# Reading a minibinder's interface with a bacterial nuclease

The starting design was an 81-residue minibinder that laid its second and third helices against a bacterial putative pre-16S rRNA nuclease.

Target sequence: MRIMSLDYGDKRIGVAVSDEQGSIAGPLTVIQRESMKKDLQRINELVETYGVARLVVGLPLNMDGSRGETAAKVEKFVNRLKGRVKVPVVYWDERLTSKIAANTLREANARKTRETGTLDKMAAVIILQSYLDQHD

Starting binder sequence: SLEMYAEAARKFADPKKQKEVQEYWDENKGLLGAGMQIFVDNVKKAGDKIGEPEFQQFVAMFLNLFREFRDDIADIILAEN

Computed backbone of the complex, before any changes:
């Protein structure tokens, strides 16, 4: 089954997609955020275009498991996303990645750069590949 | 172009540009390294998939991502101060 991941951010959403077997993750695109309605429509278009069977959304919990401001924003976004897409939407706890990858994602979430979407796509790949590796 | 690379080399002699690139690297080296490791691991485990068009598409996606990273560094160097 083909799986897609989202790296949610205030300005951009990184998007990665798996192969048809759900084995390898690749960087797909970045959504430049406009409005909740347009952002959700764009995600649904990607889901339909690529024949995605499941969406995985990174959940940036604090290391102690508590929800920070970013995690709360992600949950609010996902609650709306579940009403717009016809596929299951699941969270991926970013603490469950490898030690190096988990630290990397945490640093990226705290830093939020003015750069292009290059890093957002990398983060989405890390999220997706970590999910695929645990669910193979 | 050769002129762009020569311009980048001259601008990179500026300590301010060196500091900006170093900061960008220090902030992003973990993410880049993790992405590179994913790419390497997927190539190593590809086996017969190496010849499949979808696998080759994924290799192209990663190579393009690494090219975008290179271009981000060049943009830092070439930007007006």
């Amino acid at each position: 089954m083909r799986i897609m991941s989202l790296d949610y951010g205030d300005k951009r959403i990184g998007v990665a997609v798996s192969d048809e077997q759900g084995s390898i993750a690749g960087p797909l695109t970045v959504i430049q955020r406009e409005s909740m309605k347009k952002d959700l429509q764009r995600i649904n278009e990607l889901v339909e275009t690529y024949g995605v069977a499941r969406l995985v959304v990174g959940l940036p919990l604090n290391m102690d498991g508590s929800r920070g401001e970013t995690a709360a924003k992600v949950e609010k976004f996902v609650n709306r996303l579940k009403g717009r897409v016809k596929v299951p939407v699941v969270y991926w706890d970013e603490r469950l990645t490898s030690k190096i990858a988990a630290n990397t994602l945490r640093e990226a979430n705290a830093r939020k750069t003015r750069e292009t979407g290059t890093l957002d796509k990398m983060a989405a790949v890390i999220i997706l590949q970590s999910y695929l590796d645990q669910h193979d | 172009s050769l002129e762009m690379y020569a311009e980048a080399a001259r601008k990179f002699a500026d300590p301010k540009k060196q500091k900006e690139v170093q900061e960008y690297w220090d902030e992003n080296k973990g993410l880049l390294g993790a992405g590179m490791q994913i790419f390497v691991d997927n190539v190593k485990k590809a086996g017969d998939k190496i010849g499949e068009p979808e696998f080759q598409q994924f290799v192209a996606m990663f190579l393009n991502l690494f090219r975008e990273f290179r271009d981000d560094i060049a943009d830092i160097i070439l930007a007006e101060n």

On helix 2, binder Leu31, Ala34 and Ile38 covered a helical patch of the target that included Leu119, Val125 and Ile126. On helix 3, binder Phe58, Phe62 and Leu65 followed the target's Ile24 to Pro27 stretch across to that same patch. Salt bridges lined the edges.

All structures and binding outcomes here were computed, and none was measured. Each variant was compared with its parent, meaning the best design up to that point.

## 1. Ile76→Met

Ile76→Met moved predicted binding upward. The isoleucine, on binder helix 3, had made no consistent contact with the target, while methionine just grazed target Arg114. A longer, flexible side chain may have reached that loop more easily, although so light a touch explains little. Met76 was carried forward.

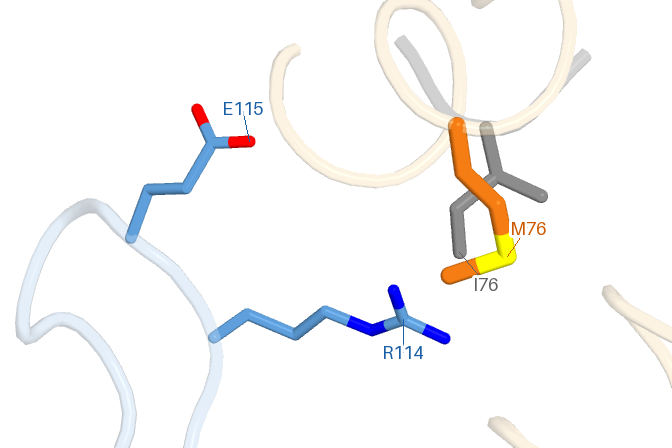
Ile76→Met, with the old side chain in gray, the new one in orange, and target Arg114 and Glu115 in blue. Each close-up shows one of several predicted models, with close polar atoms joined by dashes; the text follows the consensus of the predictions, so the two can differ.

## 2. Leu65→Phe

With Leu65→Phe, the prediction left the parent as much the better binder. Leucine on helix 3 had nestled among target Pro27, Thr118, Lys121 and Met122, and phenylalanine kept only Thr118 and Met122. Its helix 3 neighbours gained contacts, but binder Glu27, Asn28 and Leu32 on helix 2 lost some. The ring was probably too bulky for the site and shifted how the binder sat. Leu65 stayed.

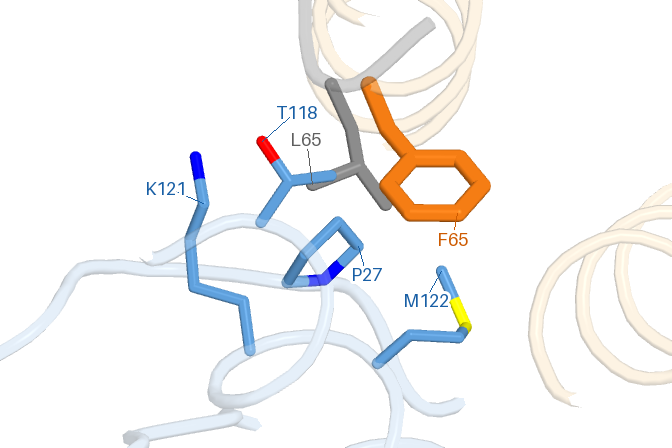
Leu65→Phe among target Pro27, Thr118, Lys121 and Met122.

## 3. Asn28→Asp

Asn28→Asp was predicted to make a far poorer binder than the parent. The helix 2 asparagine had hydrogen-bonded to target Arg111 and rested against Leu119, whereas aspartate only brushed target Glu107. Nearby, binder Glu27 also lost its backbone hydrogen bond to Arg111. An acid near an arginine can look attractive, but this short, charged side chain may have been poorly suited to a spot flanked by a leucine and a glutamate. Asn28 was retained.

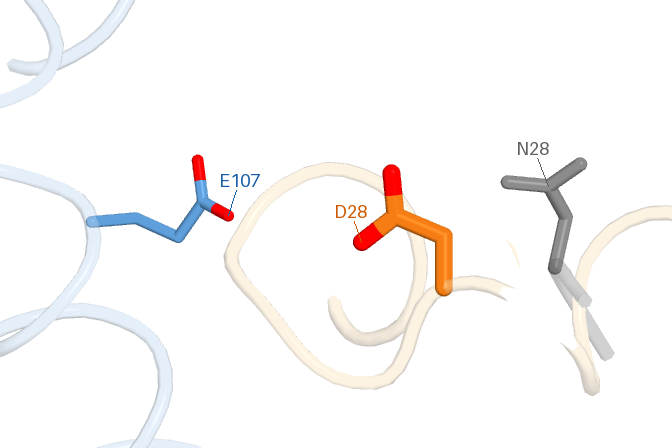
Asn28→Asp near target Glu107, with the old binder laid onto the new pose.

## 4. Phe69→His

The binder with Phe69→His was a weaker predicted hit than the parent. Phenylalanine on helix 3 had leaned on target Met122, and histidine gave that up for a faint contact with Thr118. The smaller, more polar ring was presumably a poorer partner for a greasy methionine, and the mutation was dropped.

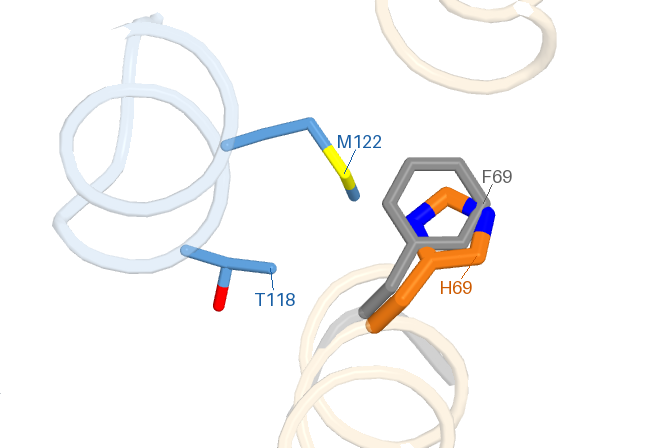
Phe69→His beside target Thr118 and Met122.

## 5. Gly35→Val

For Gly35→Val, the direction of predicted binding was upward. Glycine had offered the target no lasting contact, while valine reached from helix 2 to target Met122 and Ile126. A salt bridge between binder Lys49 and target Asp19 also returned. Valine likely filled an empty space over hydrophobic surface, and replacing glycine may have steadied the helix too. This variant became the parent.

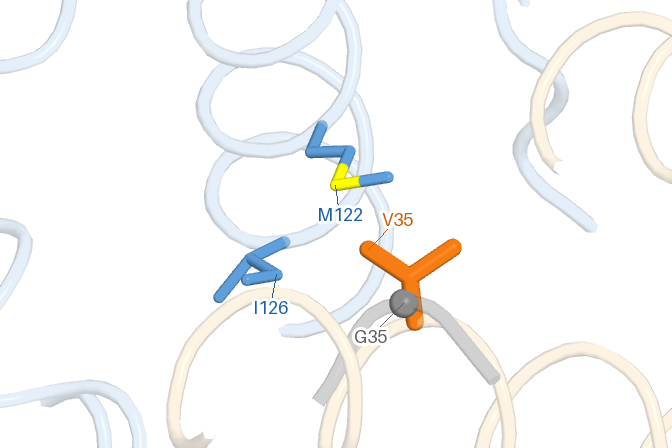
Gly35→Val with target Met122 and Ile126.

## 6. Met76→Trp

Once Met76→Trp went in, the parent was expected to be the better binder by a wide margin. Tryptophan lost methionine's light touch on target Arg114 and found no stable partner. Among other shifts, binder Asp72 lost its hydrogen bond to target Thr116, and binder Asn28 came off target Leu119. A large, rigid ring may have fitted badly beside this target loop. Met76 remained.

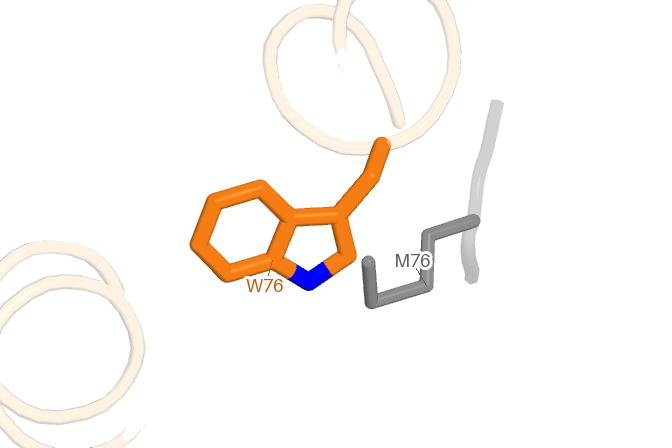
Met76→Trp, with the old binder laid onto the new pose and no target residue close enough to draw.

## 7. Glu52→Ser

Glu52→Ser gave a binder predicted to be on par with the parent. Neither side chain engaged the target from this binder loop, which probably explains the indifference. Binder Glu54 came close to the like-charged target Asp19 at no evident cost. The parent was kept.

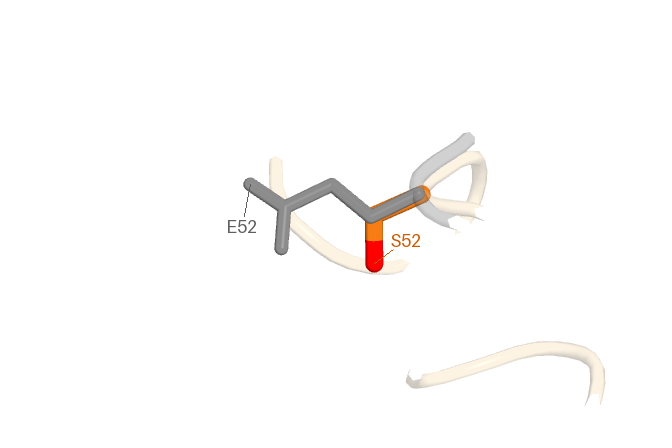
Glu52→Ser, with no target residue near enough to be shown.

## 8. Leu31→Met

The binder carrying Leu31→Met was computed to be a comparable hit to the parent. Both side chains reached from helix 2 to target Thr104, Leu119 and Met122, and methionine exchanged Ile126 for Ala108. That looked like an even trade of hydrophobic contact, and Leu31 stayed.

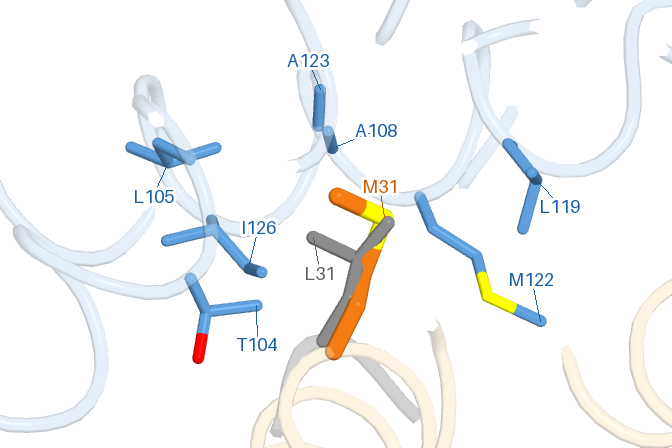
Leu31→Met amid target residues including Thr104, Ala108, Leu119, Met122 and Ile126.

## 9. Glu68→Arg

Glu68→Arg sent predicted binding sharply downward. The helix 3 glutamate had formed a salt bridge with target Lys121. The variant could not be placed reliably on the target, so its contacts were unknown. The likeliest reading was that reversing the charge turned an attraction to the lysine into a repulsion. Glu68 was kept.

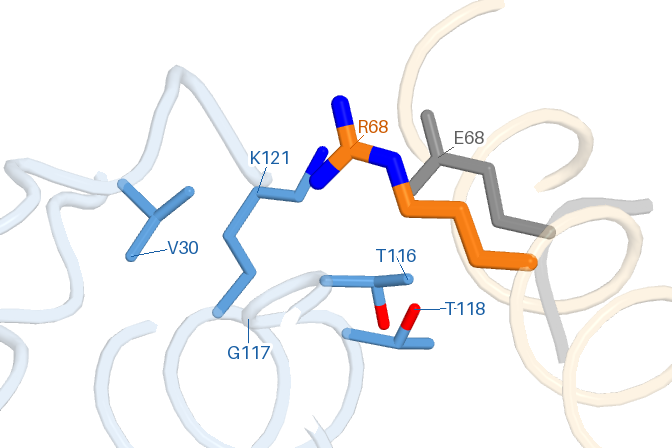
Glu68→Arg laid onto the earlier design's pose, near target Val30, Thr116, Gly117, Thr118 and Lys121.

## 10. Glu68→Asp

With Glu68→Asp in place, the parent was matched in predicted binding. Aspartate, although shorter, still made the salt bridge to target Lys121. Taken with the arginine variant, this suggested that negative charge mattered more here than exact reach. The parent did not change.

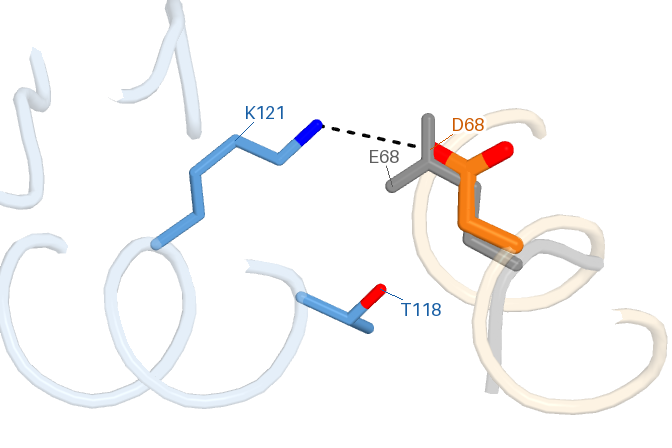
Glu68→Asp beside target Thr118 and Lys121.

## 11. Tyr24→Thr + Phe62→Ile

Tyr24→Thr + Phe62→Ile was modelled as a much poorer binder than the parent. On helix 2, tyrosine had lain against target Arg114 and Leu119, and threonine held on to neither. On helix 3, phenylalanine had covered target Ala25, Gly26, Pro27 and Val125, while isoleucine only skimmed Ala25 and Pro27. Both mutations replaced a broad ring with a smaller, branched side chain, so the loss could not be assigned to either alone. Neither was kept.

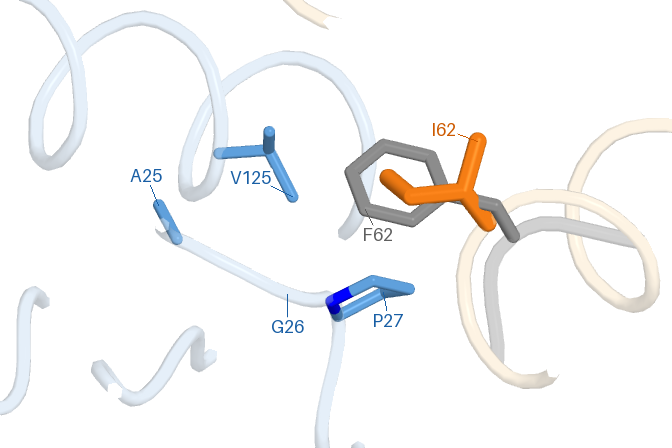
Phe62→Ile with target Ala25, Gly26, Pro27 and Val125.

## 12. Met61→Ala

The Met61→Ala binder came out as a comparable hit to the parent in the prediction. Methionine on helix 3 had contacted target Gly26 and Pro27, and alanine still met Pro27. Most of the long side chain apparently contributed little, despite sitting at the interface. Met61 stayed.

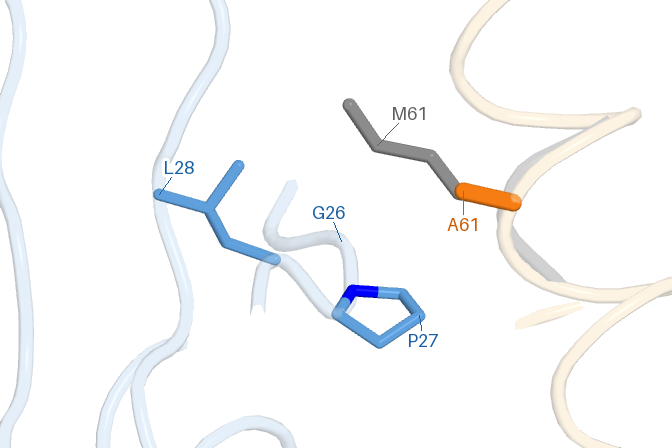
Met61→Ala next to target Gly26, Pro27 and Leu28.

## 13. Tyr24→Phe

Predicted binding went down with Tyr24→Phe. Only a hydroxyl was removed, yet the ring no longer settled on target Arg114 and Leu119. Contacts rearranged elsewhere as well, with binder Leu31 leaving target Ile126 and binder Phe69 moving from target Leu119 to Thr118. The hydroxyl may have helped position the ring, although no hydrogen bond from it was seen to account for this. Tyr24 was retained.

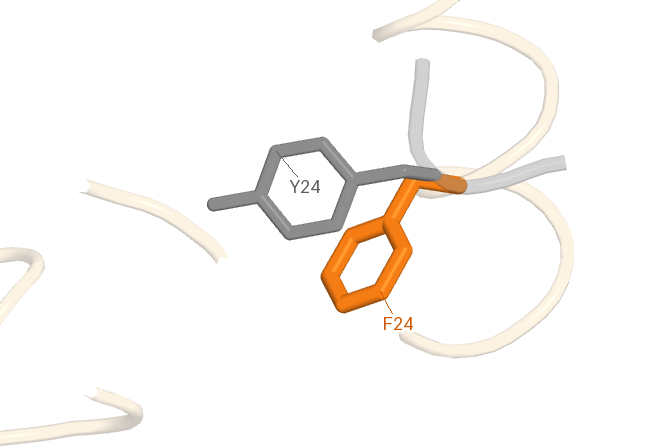
Tyr24→Phe, with the old binder laid onto the new pose and no target residue within drawing distance.

## 14. Phe62→Tyr + Arg70→Ile

When Phe62→Tyr + Arg70→Ile went in, the parent was outperformed as a predicted binder. Tyrosine preserved the ring's contacts with target Ala25, Gly26, Pro27 and Val125 and added a hydrogen bond to the Ala25 backbone. Binder position 70, also on helix 3, had no regular target contact before or after. The new bond was the more visible explanation, but an effect of Ile70 within the binder could not be excluded. Both mutations were carried forward.

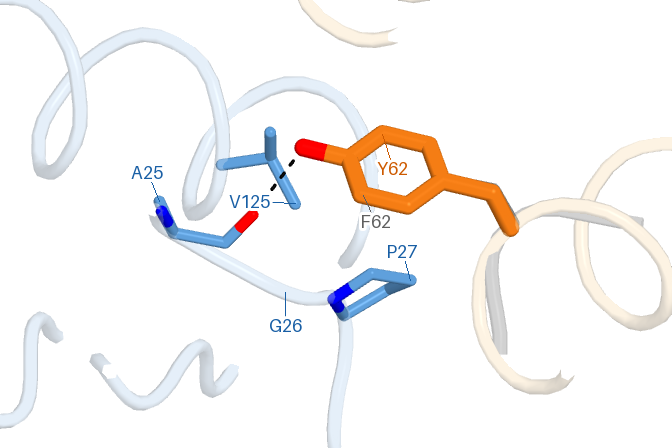
Phe62→Tyr with target Ala25, Gly26, Pro27 and Val125.

## 15. Asn28→Glu + Ile38→Gln

Asn28→Glu + Ile38→Gln was expected to bind less well than the parent. Glutamate stayed against target Leu119 and turned the hydrogen bond with Arg111 into a salt bridge. Further along helix 2, glutamine kept target Gln129 and hydrogen-bonded to the Val125 backbone, but gave up isoleucine's packing against Val125 and Ile126. The new polar bonds may not have repaid the lost hydrophobic contact, though neither mutation was tested alone. Both were dropped.

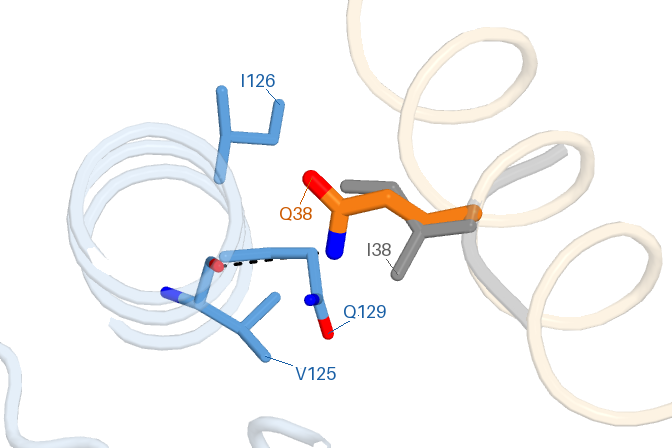
Ile38→Gln beside target Val125, Ile126 and Gln129.

## 16. Met61→Ala

The binder with Met61→Ala, now made alongside Tyr62 and Ile70, was again a predicted hit comparable to its parent. Alanine kept target Pro27 and lost Gly26, and a few contacts shifted elsewhere along helix 3. The same outcome in another background supported the idea that this position did not need a large side chain. The parent was unchanged.

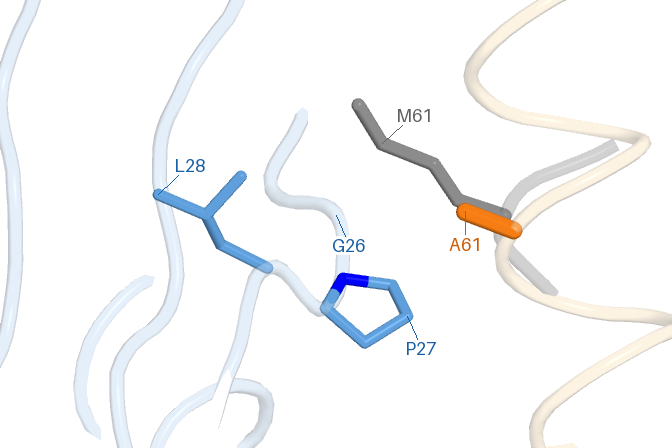
Met61→Ala shown with target Gly26, Pro27 and Leu28.

## 17. Tyr24→Ala + Lys45→Arg

Tyr24→Ala + Lys45→Arg shifted computed binding downward. Alanine lost the tyrosine's contact with target Leu119. At the other end of helix 2, lysine had only brushed target Ser23, Ile24, Gln129 and Asp133, and arginine formed a salt bridge with Asp133, while the bridge from binder Lys49 to target Asp19 disappeared. A cost from removing Tyr24 would fit the earlier variants, but the arginine's share could not be separated out. Neither was adopted.

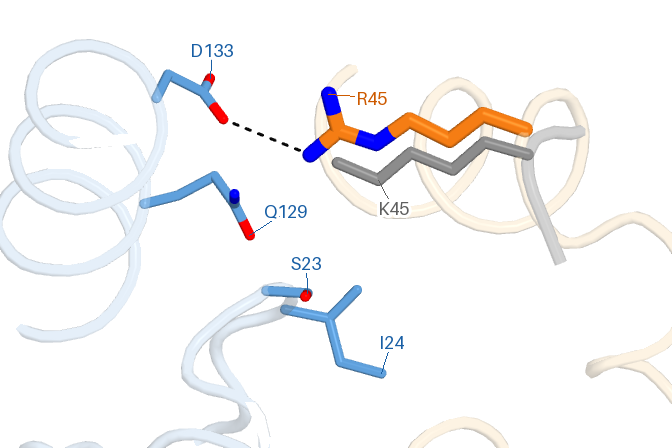
Lys45→Arg near target Ser23, Ile24, Gln129 and Asp133.

## 18. Leu31→Gln + Phe58→His

Against Leu31→Gln + Phe58→His, the parent remained the better predicted binder. Glutamine kept target Thr104 and Met122 and hydrogen-bonded to the Leu119 backbone, but lost leucine's packing with Leu119 and Ile126. Binder Phe58 had spread across target Val17, Ser18, Asp19, Ile24, Ala25 and Gly26, whereas histidine reached only Ile24. Each mutation put a more polar group into a well-packed site, and either could have caused the decline. Both were discarded.

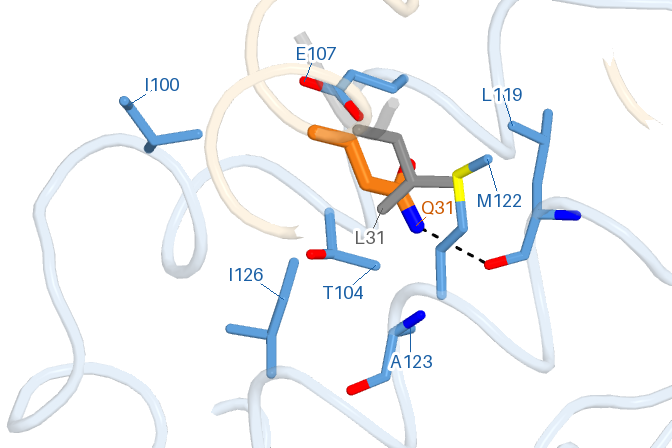
Leu31→Gln amid target residues including Thr104, Leu119, Met122 and Ile126.

## The best design and what the target favors

The best design was variant 14, which differed from the start by Gly35→Val + Phe62→Tyr + Arg70→Ile + Ile76→Met. Its predicted binding was far better than the starting design's, and its interface was modelled with confidence.

Final binder sequence: SLEMYAEAARKFADPKKQKEVQEYWDENKGLLGAVMQIFVDNVKKAGDKIGEPEFQQFVAMYLNLFREFIDDIADMILAEN

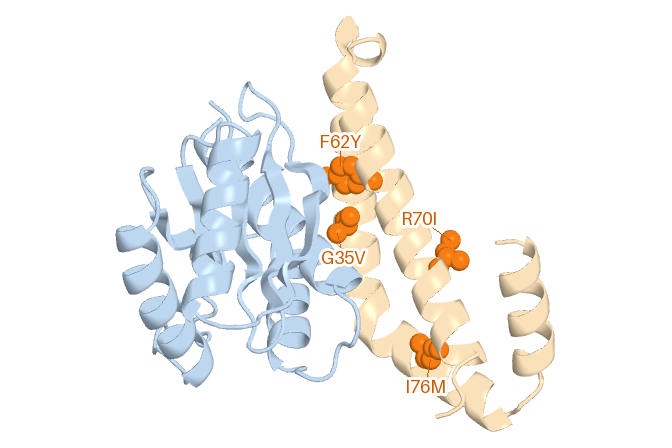
The whole final complex, with the target in pale blue, the binder in pale orange and the side chains that differ from the start as orange spheres.

The predictions favored continuous hydrophobic cover over target Leu119, Met122, Val125 and Ile126. On the binder, that meant leucine or methionine at 31, valine over glycine at 35, leucine at 65 and phenylalanine at 69. Isoleucine at 38 belonged to the same surface, though it was only changed as part of a pair. Over the target's strands, the best design used aromatic rings, Phe58 and Tyr62, the latter also bonding to the backbone of target Ala25. The evidence for those rings likewise came from paired mutations.

Around that core, the predictions favored an acid of either length at binder position 68 opposite target Lys121, asparagine at 28 beside target Arg111, tyrosine at 24 and methionine at 76. Binder positions 52 and 61 tolerated smaller side chains. The changes to avoid were bulky rings at 65 or 76, a positive charge at 68, aspartate at 28 and replacement of Tyr24. Variants that made the hydrophobic face more polar were also predicted to bind less well, even when they gained a hydrogen bond.